# A nanobody at the surface of a manganese transport regulator

The target is the manganese transport regulator from Aerococcaceae.

Target sequence: MKKSQSQEDYLKFIHEAGHGQYVSNKEIATGLNVAPPSVSEMITKLAQEGLVAYKPYSGAMLTPQGQKLAIELVRKHEIWEYFLEHKLGYTKTEVHELAELLEHATSTDLANRLAAYIQYPEG

Starting nanobody, numbered sequentially along its chain: QLQLVESGGGLVQAGGSLRLSCTASGSSVRMGWFRQGPGKEREFVASIRVGSGTTYYVDSVKGRFTISRDNAKNTLYLQMNSLKSEDTAVYYCAAESFDGNTLYDHWGKGTRVTVSS

All structures and binding effects described here come from computation, not from measurement.

## The surface between target H15 and E78

The first step, V29F+G51Q+N101D, ranks about level with the starting nanobody. Binder V29 rests against target R75, whereas the larger F29 lies against target H15 and V74. Binder Q51 loses the backbone hydrogen bond that glycine makes to target E78, and position 101 trades contact with target K68 for a backbone hydrogen bond to Q67. The binder shifts, and gains and losses may cancel. The starting sequence remains the working design.

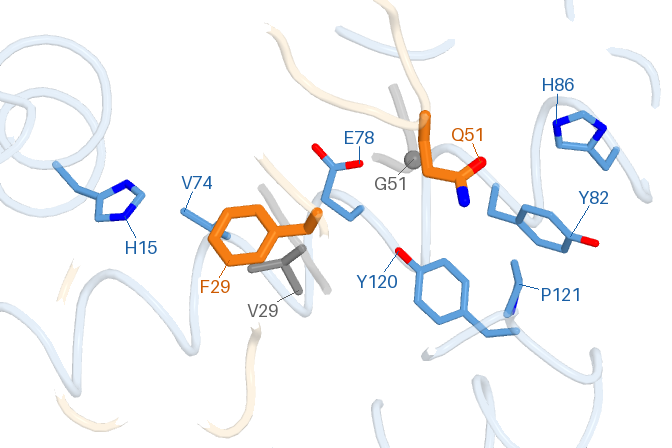
V29F+G51Q near target H15, V74 and E78, with old side chains gray, new ones orange and target residues blue. The close-ups each come from a single predicted structure, whose polar contacts are dashed; the text goes by what most predictions agree on, which may be fewer bonds.

R49Y+T102D+Y104N is expected to be a much weaker binder. In the working design, R49 forms salt bridges with target E16 and E78, Y104 hydrogen-bonds to target H19, and T102 only grazes the surface. The variant cannot be placed with confidence. Neutral tyrosine cannot replace those salt bridges, a plausible cost, though no replacement is tested alone.

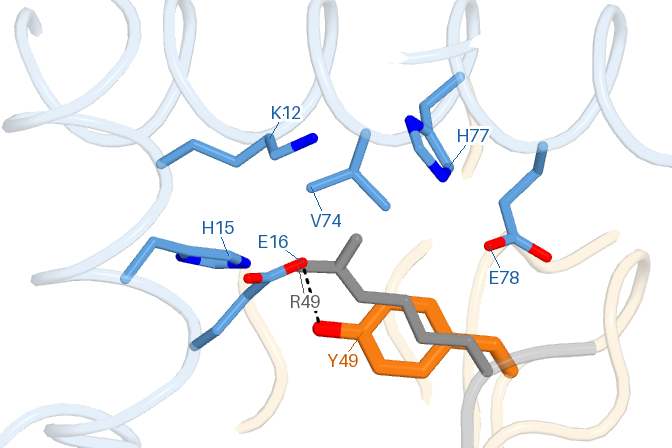
R49Y beside target E16, V74 and E78.

S52D+T54I also ranks far lower. Binder S52 hydrogen-bonds to target E78 and touches E81, while binder T54 hardly meets the target. No reliable arrangement emerges, but aspartate would bring a negative charge close to two glutamates, which suggests repulsion.

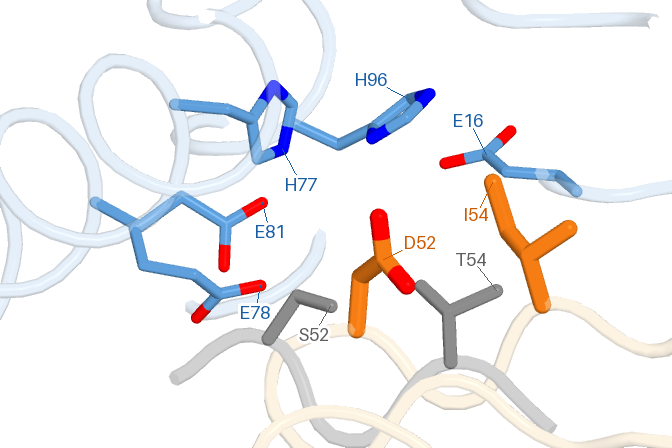
S52D+T54I with target E16, E78 and E81.

With V29L+E96Q, predicted affinity decreases sharply. Binder V29 contacts target R75, and binder E96 hydrogen-bonds to target H15. Glutamine keeps the shape of glutamate without its charge and may be a poorer partner for histidine. The variant's position is uncertain, however, and the leucine could contribute.

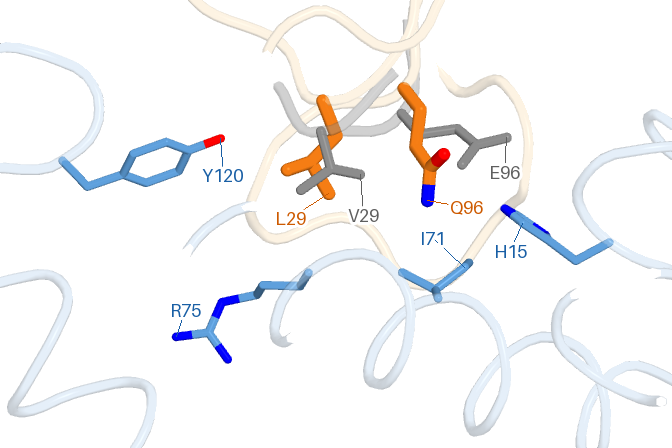
V29L+E96Q near target H15, I71 and R75.

R30Y+R49Y comes out far behind in the prediction. Binder R30 hydrogen-bonds to the target backbone at H15 and E16 and to the side chains of H15 and H19. A tyrosine hydroxyl is unlikely to reproduce this network, and the charge at binder position 49 disappears too. The variant has no dependable placement.

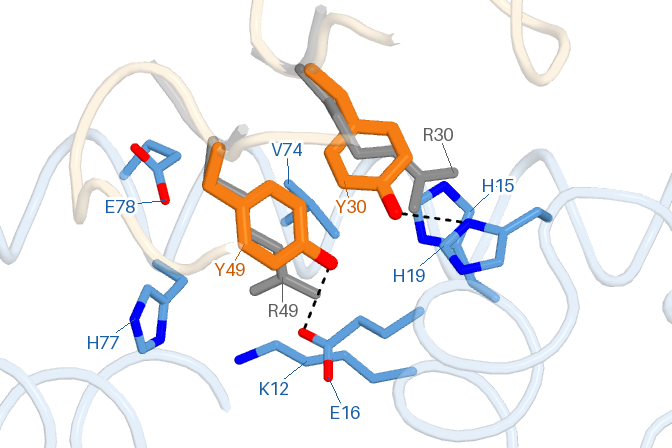
R30Y+R49Y among target H15, E16, H19 and E78.

## The loop facing target Q67 and K68

S47T+G51N+L103I is computed to be strongly unfavorable. Binder L103 fits against target H15, Q67 and I71, binder G51 bonds through its backbone to target E78, and binder S47 is peripheral. Branching nearer the backbone at 103, or losing glycine's flexibility, might disturb the fit, but the complex is too uncertain to tell.

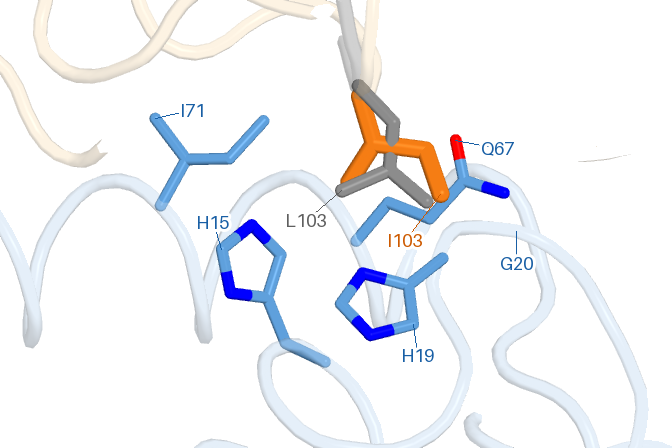
L103I beside target H15, Q67 and I71.

N101D+Y104F ranks far below the working design, which is still the starting sequence. Binder N101 touches target K68, and binder Y104 both lies against target H19 and hydrogen-bonds to it. The new contacts cannot be trusted. Because N101D is tolerated in the first step, suspicion falls on the missing tyrosine hydroxyl.

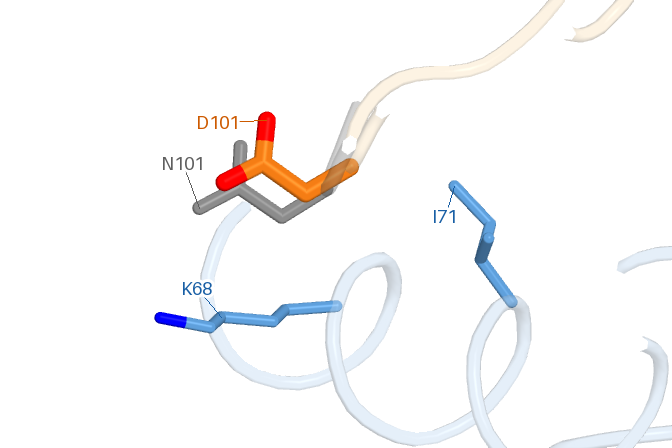
N101D near target K68 and I71.

F98Y+N101D+L103P ranks higher and becomes the working design. The binder shifts: its Y98 keeps contact with target R75 but gives up those that F98 makes with I79, A115 and Y120. Binder D101 meets target P64 and K68, where its negative charge may suit the lysine. Binder P103 settles against target G20 and Q67, possibly stiffening the loop, and binder E96 gains a hydrogen bond to target Q67. Binder S27 and V29 lose contacts, so the benefit seems to lie in the new fit as a whole.

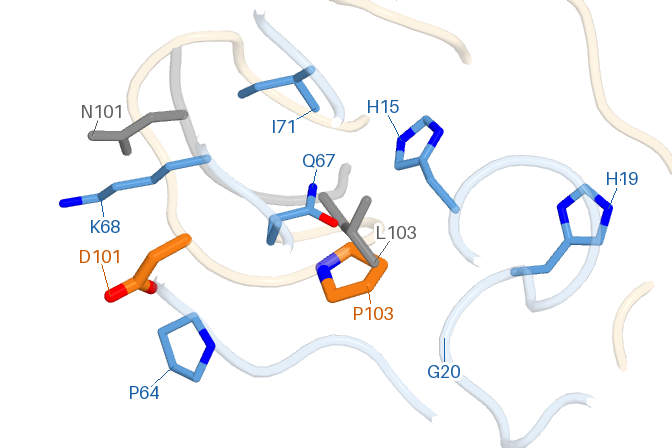
N101D+L103P with target G20, P64, Q67 and K68.

## The target's glutamates and their neighbors

Predicted affinity increases with G51Q+D99Q, and both replacements are carried forward. In the shifted binder, G51 scarcely reaches the target, whereas Q51 lies against target E78 and hydrogen-bonds to Y120. Binder position 99 has no lasting contact before or after. Binder R49 and S52 lose their bonds to target E78, while binder Y98 gains one and R49 bonds to target H15. G51Q also appears in the neutral first step, so its value may depend on the surrounding replacements.

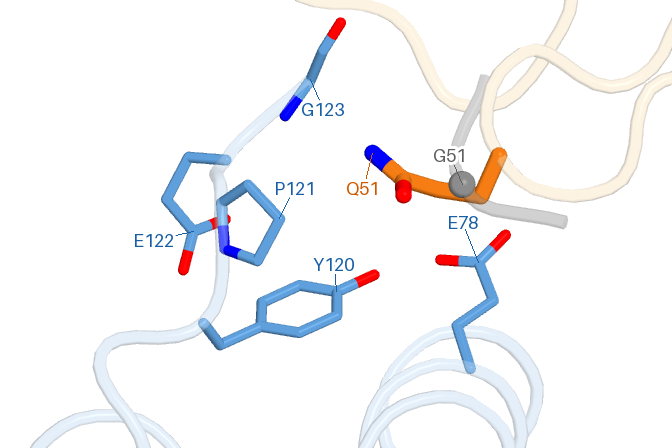
G51Q beside target E78 and Y120.

R30P+S47M is expected to bind much more weakly. Binder P30 loses the arginine's hydrogen bonds to target H15 and H19, and binder Y104 loses its own bond to H19. M47, like the serine before it, only brushes the target. New backbone bonds to target E78 evidently do not compensate, and removal of R30 is the likelier cause.

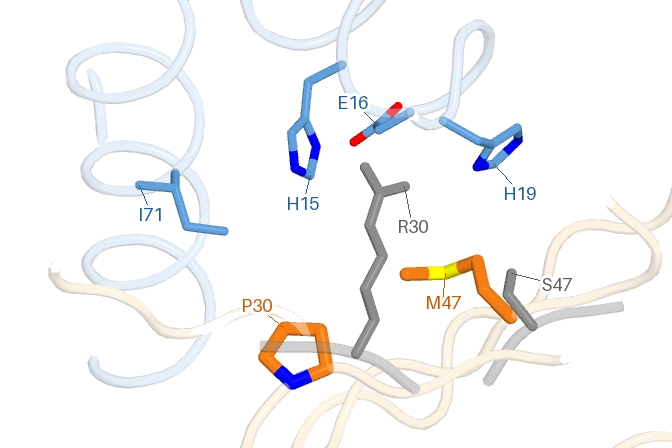
R30P+S47M near target H15, H19 and I71.

R49H+Y56N falls far behind in the prediction. In the working design, R49 hydrogen-bonds to target H15 and touches V74, while Y56 rests on target H19. Both new side chains are shorter and may not reach these partners, although the variant's placement is unreliable.

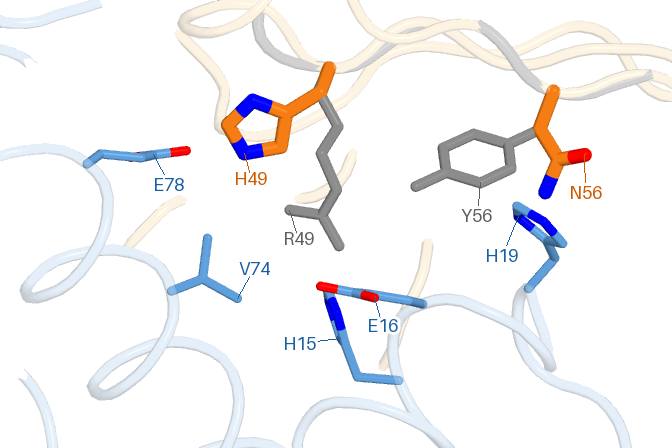
R49H+Y56N, overlaid on the working design's pose, with target H15, H19 and V74.

S47Y+G100I+D101S ranks much lower. The bulkier binder residues at 47 and 100 still make only glancing contact, and S101 keeps target P64 but loses K68. Contacts from binder V29, E96 and Y104 are also lost. Removing the charge beside the lysine may matter, as may the added bulk.

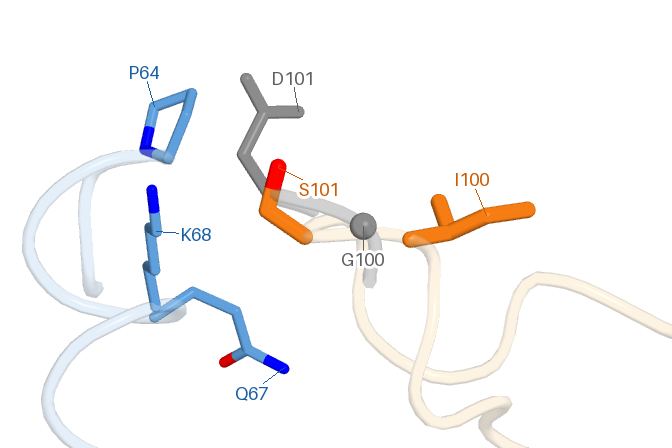
G100I+D101S with target P64, Q67 and K68.

V29F+Y56R is computed to be favorable and gives the next working design. Binder V29 touches only target I71, whereas F29 spreads across H15, I71 and V74. Binder position 56 exchanges contact with target H19 for a salt bridge to E16, and binder R49 regains its bridge to target E78, although Q51 moves off that glutamate. Both nonpolar coverage and charge pairing plausibly help, but this step does not separate them, and V29F brings no net gain in its earlier combination.

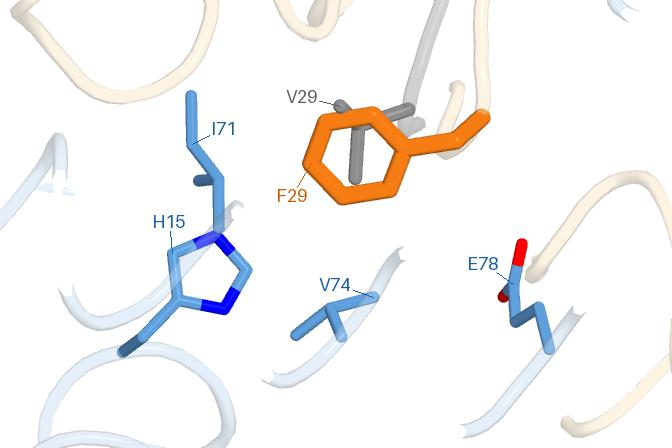
V29F against target H15, I71 and V74.

## Polar contacts across the interface

Q51G+R56Y+D101N restores three starting residues, and predicted affinity decreases greatly. Binder position 51 loses its contact, by now with target Y82. Binder Y56 returns to target H19, and neither it nor binder R49 bridges to target E16. Binder N101 hydrogen-bonds to target K68 but lacks a charge. The pattern suggests that complementary charges matter here.

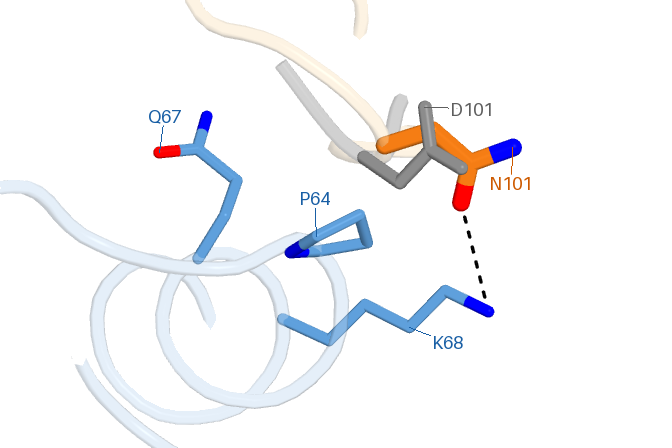
D101N beside target P64, Q67 and K68.

Q51Y+Y104V is computed to be highly unfavorable. Binder Q51 touches target Y82, and binder Y104 engages target H19 through close contact and a hydrogen bond. The variant finds no convincing position. Valine offers neither ring nor hydroxyl, a likely loss, though tyrosine at 51 could also crowd the site.

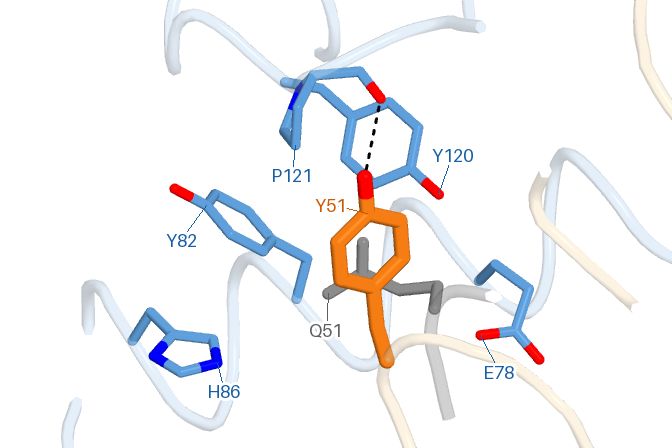
Q51Y near target E78, Y82 and Y120.

R56N+E96L comes out far behind in the prediction. It removes the charge by which binder R56 pairs with target E16, and the carboxylate by which binder E96 bonds to target H15 and Q67. The resulting complex is uncertain, but a leucine side chain cannot make such bonds, and either loss could be costly.

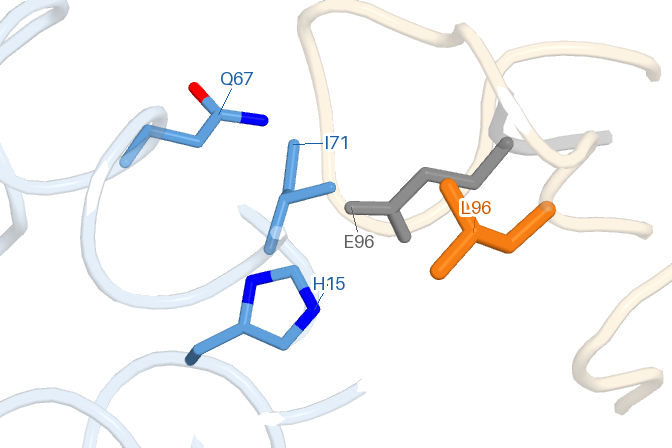
E96L with target H15, Q67 and I71.

## The whole interface

The best design overall carries V29F+G51Q+Y56R+F98Y+D99Q+N101D+L103P. It ranks far higher than the start, and its interface is predicted with confidence.

Final sequence: QLQLVESGGGLVQAGGSLRLSCTASGSSFRMGWFRQGPGKEREFVASIRVQSGTTRYVDSVKGRFTISRDNAKNTLYLQMNSLKSEDTAVYYCAAESYQGDTPYDHWGKGTRVTVSS

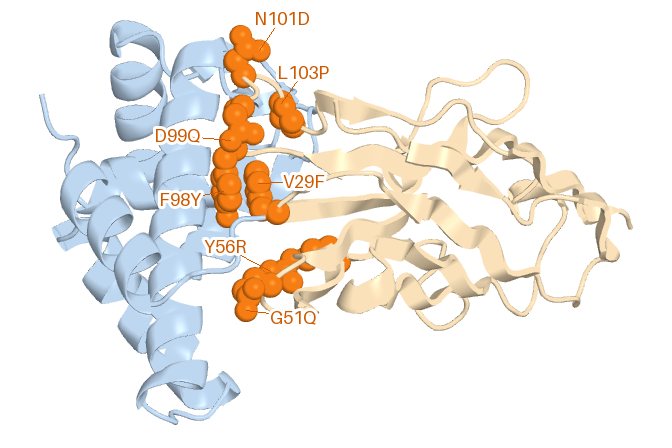
The final complex, with the target pale blue, the binder pale orange and side chains that differ from the start as orange spheres.

The predictions favor a binder that meets target H15 and H19 with hydrogen-bonding side chains: arginine at 30, glutamate at 96 and tyrosine at 104. They favor long, positive side chains at binder positions 49 and 56, facing the acidic patch of target E16 and E78. Aromatic rings at binder 29 and 98 cover the stretch around target I71, V74 and R75. At the edges, the preferred combination has binder Q51 near target Y82, binder D101 beside target K68, and binder P103 against target G20 and Q67.

The predictions disfavor variants that remove the binder's interface arginines, neutralize its E96, strip the hydroxyl from its Y104, or put an acid at 52 beside the target's glutamates. Added bulk at binder 47 and 100 gains no firm contact. Since every step changes several residues, these preferences are inferences from combinations.